Interviewer: The target is a YD repeat-containing protein from Alphaproteobacteria, possibly just one domain of it: MNASVFDSVLLRDALGVSELMTSRYAYDANGNVEYIGLAKPGTSEDAPGWLIRKIAYDAQQRPASIKFPDGRANIGQVWDARAGYTYL

The starting design is an 89-residue minibinder: SKSPRELVREIIILLKQLKLEEGEEKEQIRQQIVELLKQLDNDPNTPQEAKRLIKNAVKIYENIEKLDYVEGSLVFKPLVKGAIKEVLQ

The predicted pose of the binder on its target:
């Protein structure tokens, strides 16, 4: 995946209304969003092309950190593999 | 009182304005978005998945000071957009 796709995702996310991206949300047992994935429309959940963030929560279930696979906002991730990455 | 669709249209307008403003004006716009999200969450006609996304968006906003602000903003917007999609679909 190239840098222009990465820049496009960040720019569209920053514009406040992104109709050109598909999104996925995964929740923990408390109903808190744990993972957010963004990809080009039509990208399969088992295919590379996702930008995935993990949100960690403190003991009071307040958001405490937001991290990425290998500490980098890369777009080559697979949504179905989200739990297996190292989030930094 | 406004319907969920009317509330969503106002939120979309504010999201567009958020991109155009700086400083204190931007924070006032975020506060207005959160107030509308709370009204949307309280409406019995708002879809449950939209409410779940709204609650998470409000949590991010209320804790933005201890999160990385840029990363917090990048999480907040997709959650709000997701809630909008659930109301409009």
């Amino acid at each position: 995946m190239n840098a222009s796709v990465f820049d496009s995702v960040l720019l569209r996310d920053a514009l406040g209304v992104s109709e050109l991206m598909t999104s996925r949300y995964a929740y923990d047992a408390n109903g808190n969003v744990e993972y957010i994935g963004l990809a080009k429309p039509g990208t399969s959940e088992d295919a590379p092309g996702w930008l995935i963030r993990k949100i960690a929560y403190d003991a009071q279930q307040r958001p405490a950190s937001i991290k990425f696979p290998d500490g980098r906002a890369n777009i080559g991730q697979v949504w179905d593999a989200r739990a297996g990455y190292t989030y930094l | 009182s406004k319907s969920p669709r009317e509330l969503v249209r106002e939120i979309i307008i504010l999201l567009k304005q958020l991109k155009l403003e700086e400083g204190e004006e931007k924070e006032q716009i975020r506060q207005q978005i959160v107030e509308l999200l709370k009204q949307l969450d309280n409406d019995p006609n708002t879809p449950q998945e939209a409410k779940r996304l709204i609650k998470n968006a409000v949590k991010i906003y209320e804790n933005i000071e201890k999160l990385d602000y840029v990363e917090g903003s990048l999480v907040f917007k997709p959650l709000v957009k997701g809630a909008i999609k659930e109301v409009l679909q």

How does it sit?

Designer: Its third and fourth helices lie against the target's strands and loops, from Tyr25 and Tyr27 across Val33 and Ile36 to Pro63 and Ile66. Every structure here is computed, and every effect comes from comparing predicted interfaces, not from measurement.

Interviewer: What does I60K do, in the binder's third helix?

Designer: The mutant ranks far lower. Ile60 rests against target Pro63, and with lysine there is no reliable pose. A charge is probably hard to accommodate against that nonpolar ring.

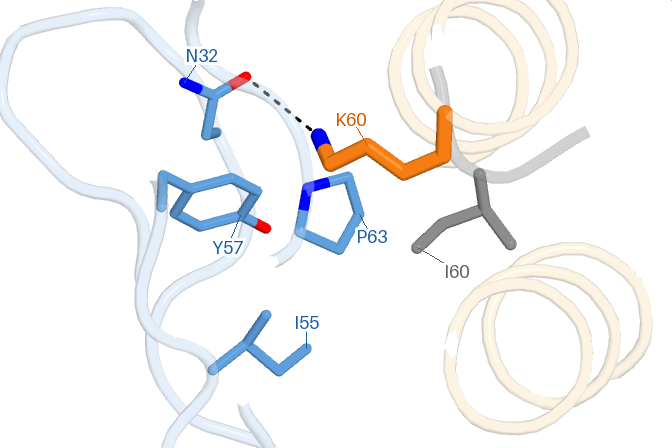
I60K near target Asn32, Ile55, Tyr57 and Pro63, with the old side chain gray, the new one orange and target residues blue. The close-ups each come from a single predicted structure, whose polar contacts are dashed; the text counts only contacts that most of the models share.

Interviewer: And L79R, in the fourth helix?

Designer: The modelled interaction gets much weaker. Leu79 nestles among target Tyr25, Val33 and Ile36, whereas the arginine mutant finds no convincing placement. This hydrophobic patch likely offers nothing to offset burying a charge.

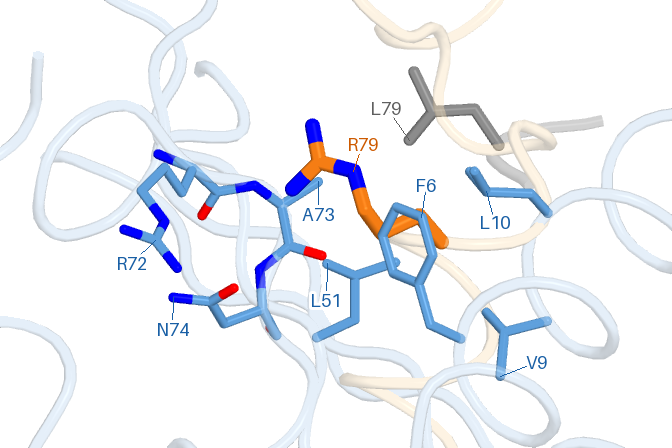
L79R laid onto the parent's pose, with target Phe6, Val9, Leu10 and Leu51 among the residues drawn.

Interviewer: What about L79F?

Designer: It ranks lower. Phenylalanine keeps leucine's partners and reaches target Ile55, while binder Pro78 picks up target Ile36. But binder Val75 loses Ile36, and binder Asn56 loses its hydrogen bond to target Gly31. The ring may crowd its neighbors out of position.

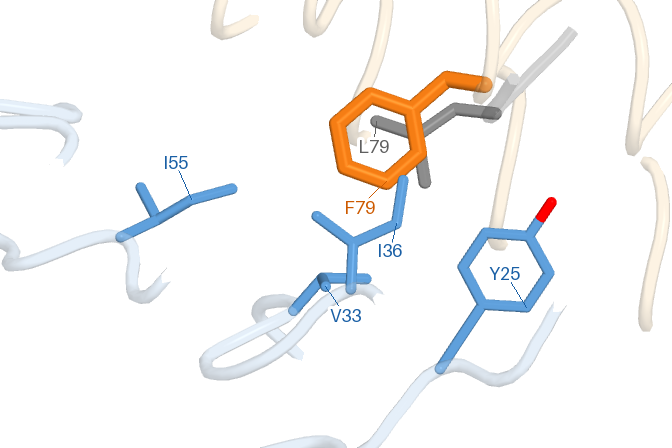
L79F with target Tyr25, Val33, Ile36 and Ile55.

Interviewer: How do N63W and V75F fare together?

Designer: Far lower than the parent. Trp63 lies against target Arg62 and Pro63, as asparagine does. Phe75 keeps valine's contacts with target Ile36 and Ile66 and adds Arg53 and Ile55. Those contacts don't explain the drop; bulk may be responsible, but neither change is isolated.

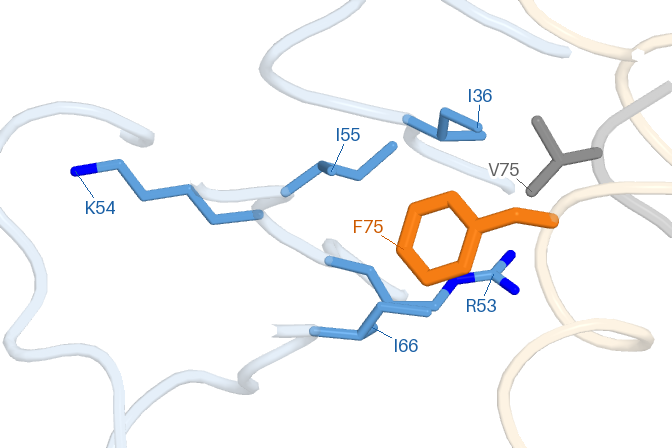
V75F with target Ile36, Arg53, Ile55 and Ile66.

Interviewer: Back in the third helix, what happens with K59E?

Designer: The modelled interaction weakens sharply. Lys59 hydrogen-bonds to target Asn32 and the Gln61 backbone; glutamate keeps only the packing on Pro63, plausibly because it cannot donate hydrogen bonds. Binder Asn56 also trades target Gly31 for Tyr57, and binder Ile12 meets target Leu10.

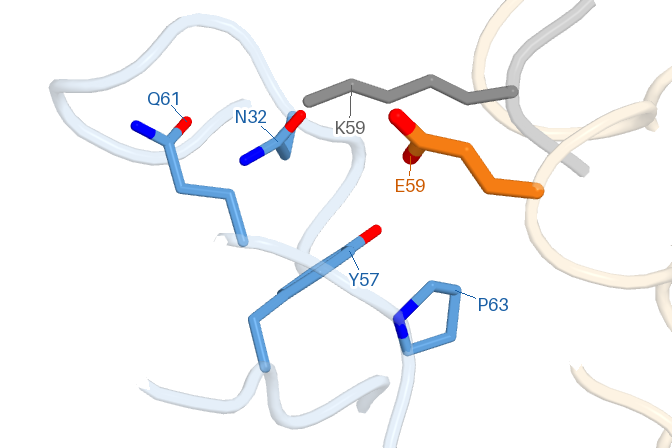
K59E with target Asn32, Tyr57, Gln61 and Pro63.

Interviewer: And N56Y, one turn away?

Designer: That ranks far lower. Asn56 fits against target Asn32 and Val33, hydrogen-bonding to the backbone of Gly31 and Val33. With tyrosine, the pose becomes uncertain. A long aromatic side chain presumably cannot copy the small amide's close fit.

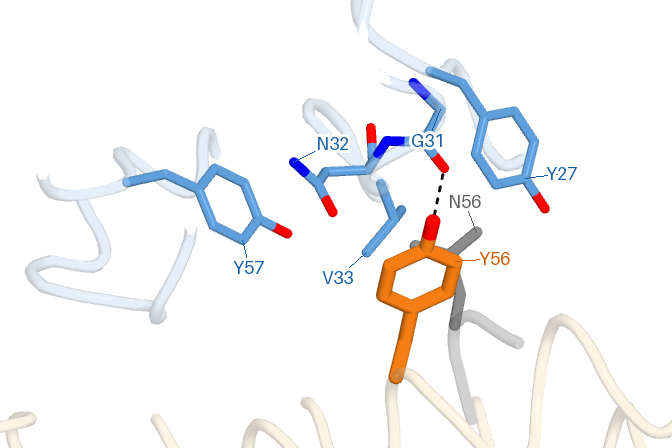
N56Y with target Tyr27, Gly31, Asn32 and Val33.

Interviewer: What does L74W do in the fourth helix?

Designer: The ranking is essentially unchanged. Leu74 only grazes target Arg53. Trp74 makes a backbone hydrogen bond with it and lies against target Phe68 and Ala73, while binder Ile12 reaches target Leu10. There seems to be room here, but filling it brings no clear gain.

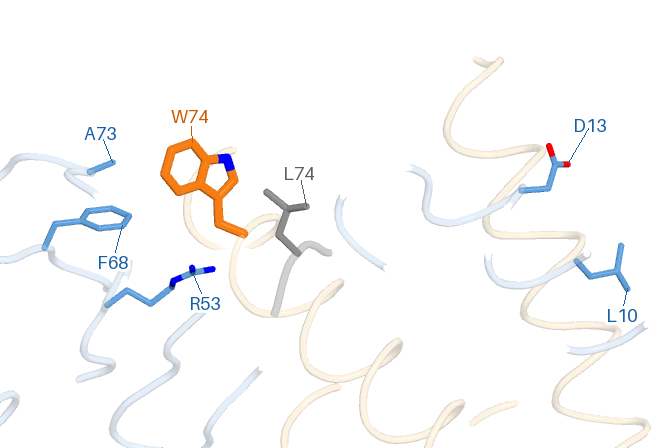
L74W with target Arg53, Phe68 and Ala73.

Interviewer: How about K59L with I60V?

Designer: The pair ranks lower. Leu59 still touches target Pro63 but cannot form lysine's hydrogen bonds, and the shorter Val60 hardly reaches that proline. Binder Glu71 also leaves target Phe68. Either change could account for the decline.

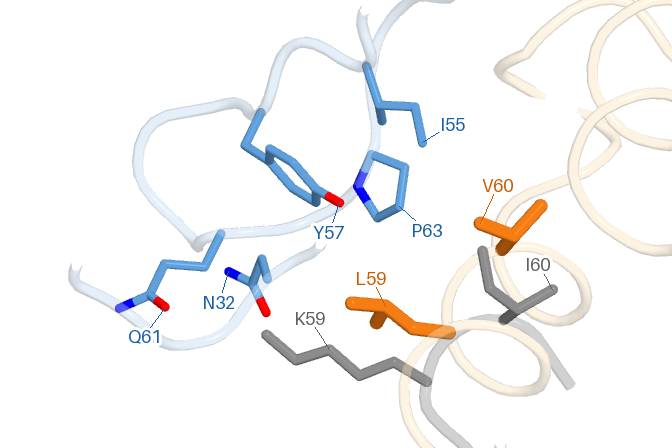
K59L and I60V with target Asn32, Gln61 and Pro63.

Interviewer: And K59R with E71Q?

Designer: The modelled interaction gets weaker. Arg59 keeps target Asn32 and Pro63 but misses the Gln61 backbone. Gln71 stays against target Ile66 and Phe68 and adds a hydrogen bond to Arg53. Every replacement for Lys59 loses the Gln61 bond, which suggests it matters, though removing Glu71's charge could contribute here.

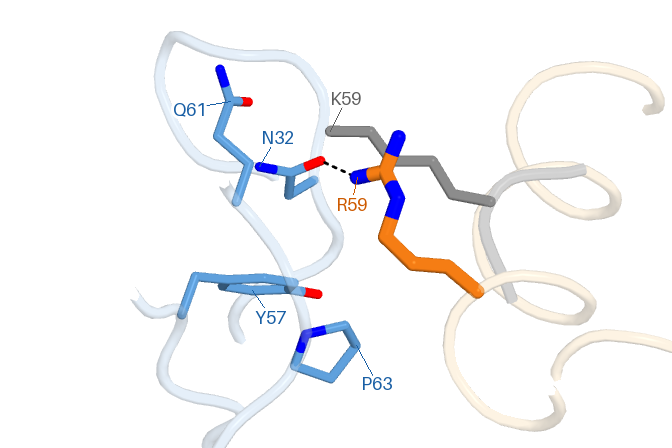
K59R with target Asn32, Tyr57, Gln61 and Pro63.

Interviewer: What about R52F in the third helix, with L67S in the following loop?

Designer: This mutant ranks lower. Phe52 leans on target Tyr27, as arginine does. Leu67 covers the target from Pro63 through Ile66, while serine makes no lasting contact. Elsewhere, binder Glu49 loses target Tyr27, Glu71 loses Phe68, Lys66 moves away from the like-charged Arg62, and Leu74 gains a backbone bond to Arg53. Losing leucine's packing is a plausible cause, but it isn't isolated.

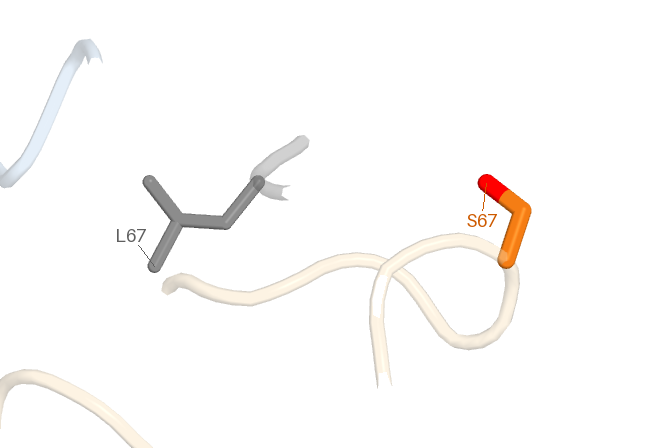
L67S with the parent laid onto the mutant's pose and no target residue near enough to draw.

Interviewer: What does E49A do, earlier in the third helix?

Designer: It ranks about level with the parent. Glu49 hydrogen-bonds to target Tyr27, and alanine has no steady partner. That bond appears dispensable, perhaps because water can replace it.

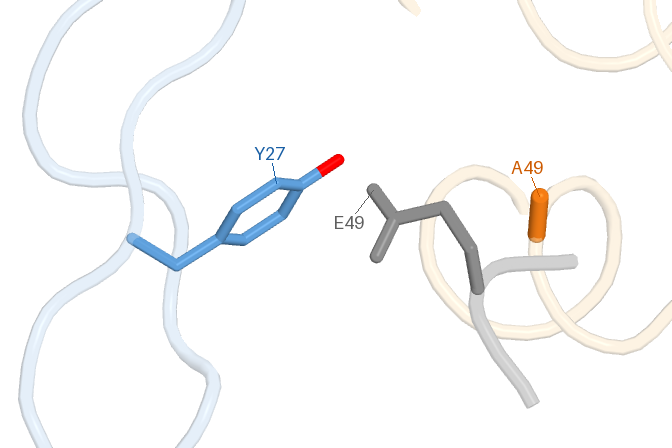
E49A with target Tyr27.

Interviewer: And K19Q, in the first helix?

Designer: The modelled interaction hardly changes. Lys19 brushes target Ala14, Leu15 and Gly16, and glutamine brushes only Ala14. Such glancing contact probably contributes little. The parent is still the starting design.

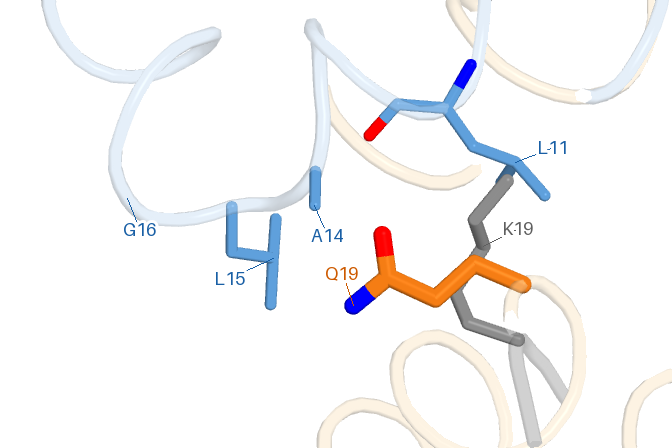
K19Q with target Ala14, Leu15 and Gly16.

Interviewer: What happens with G82S, in the fourth helix?

Designer: It ranks higher and becomes the parent. Gly82 scarcely meets target Tyr25. Serine sits against that tyrosine and hydrogen-bonds to it and to target Ser23, although binder Leu79 loses target Val33. A small hydroxyl side chain seems to fill a gap while finding polar partners.

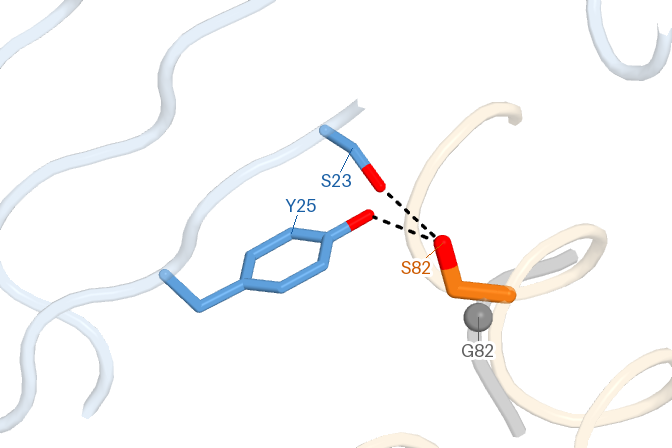
G82S with target Ser23 and Tyr25.

Interviewer: On that parent, how do G23S in a binder loop and P78N in the fourth helix fare?

Designer: The modelled interaction gets stronger, and both are carried forward. Binder position 23 has no steady target contact before or after. Asn78 keeps proline's backbone hydrogen bond to target Tyr25 but gives up Leu38. Binder Leu79 also loses target Ile36, and Ser82 loses target Ser23. The contacts don't explain the gain. Removing proline might relax the helix, but neither change can be credited alone.

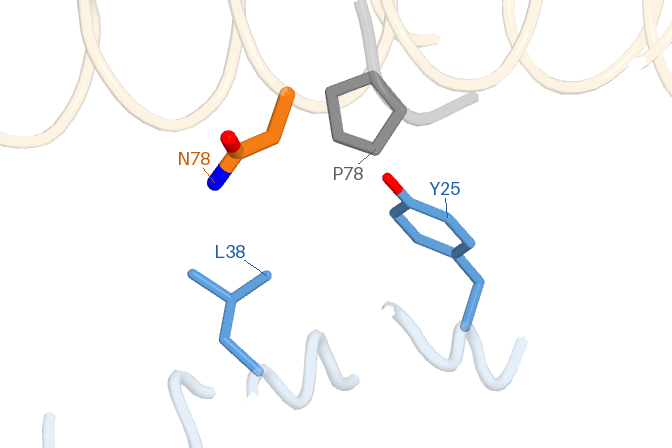
P78N with target Tyr25 and Leu38.

Interviewer: Returning to the third helix, what about I60F?

Designer: It ranks much the same as the parent, so isoleucine stays. Phenylalanine extends beyond target Pro63 to Val33, Ile55 and Ile66, while binder Lys16 loses its salt bridge with target Asp13. The site apparently accepts a larger hydrophobic group without rewarding it.

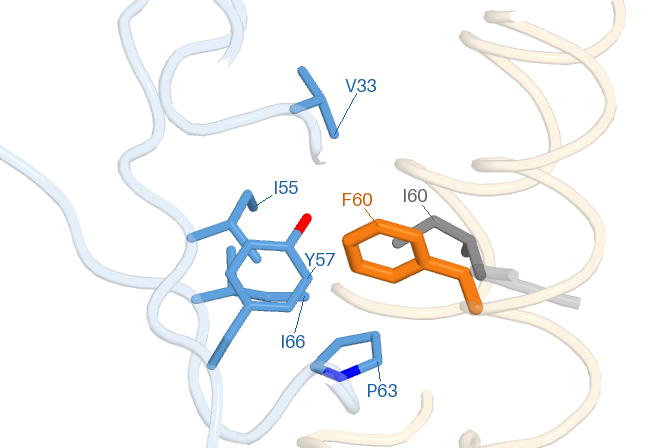
I60F with target Val33, Ile55, Pro63 and Ile66.

Interviewer: And K81R, in the fourth helix?

Designer: There is no appreciable change in rank. Both side chains lie against target Leu15, probably through their nonpolar stems, so the parent stands.

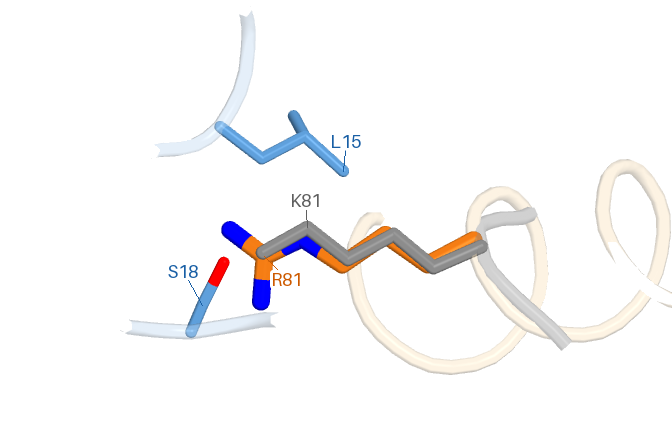
K81R with target Leu15 and Ser18.

Interviewer: Which design comes out best overall?

Designer: The one carrying G23S, P78N and G82S, which ranks above the start and has a confidently predicted interface: SKSPRELVREIIILLKQLKLEESEEKEQIRQQIVELLKQLDNDPNTPQEAKRLIKNAVKIYENIEKLDYVEGSLVFKNLVKSAIKEVLQ

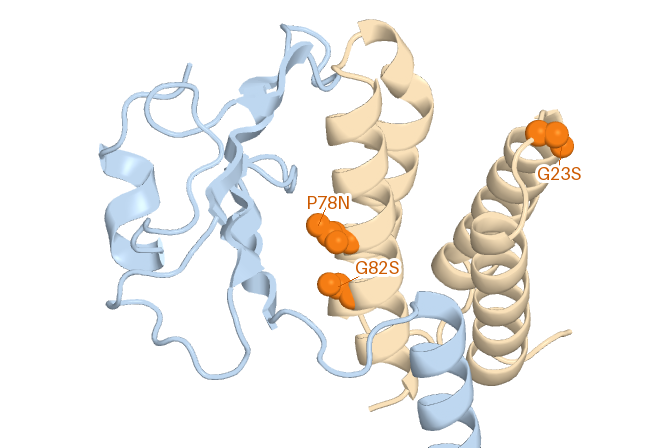
The final complex, with the target pale blue, the binder pale orange and side chains that differ from the start as orange spheres.

Interviewer: So what does this target want from a binder?

Designer: The predictions favor a hydrophobic center with closely fitted polar groups beside it. On the binder, that means leucine at 79 against target Tyr25, and isoleucine or phenylalanine at 60 against target Pro63. Asn56 suits the target backbone at Gly31 and Val33, Lys59 bridges target Asn32 and Gln61, and a small serine at 82 suits Tyr25. Binder Ser23 and Asn78 are favored as a pair, while support for keeping Leu67 and Val75 comes only from paired changes.

Binder positions 19, 49, 74 and 81 tolerate the substitutions tried. The predictions disfavor positive charge at 60 or 79, negative charge at 59, and aromatic bulk at 56 or 79, as well as at 63 and 75 together. Touching more of this target is not enough to strengthen the modelled interaction.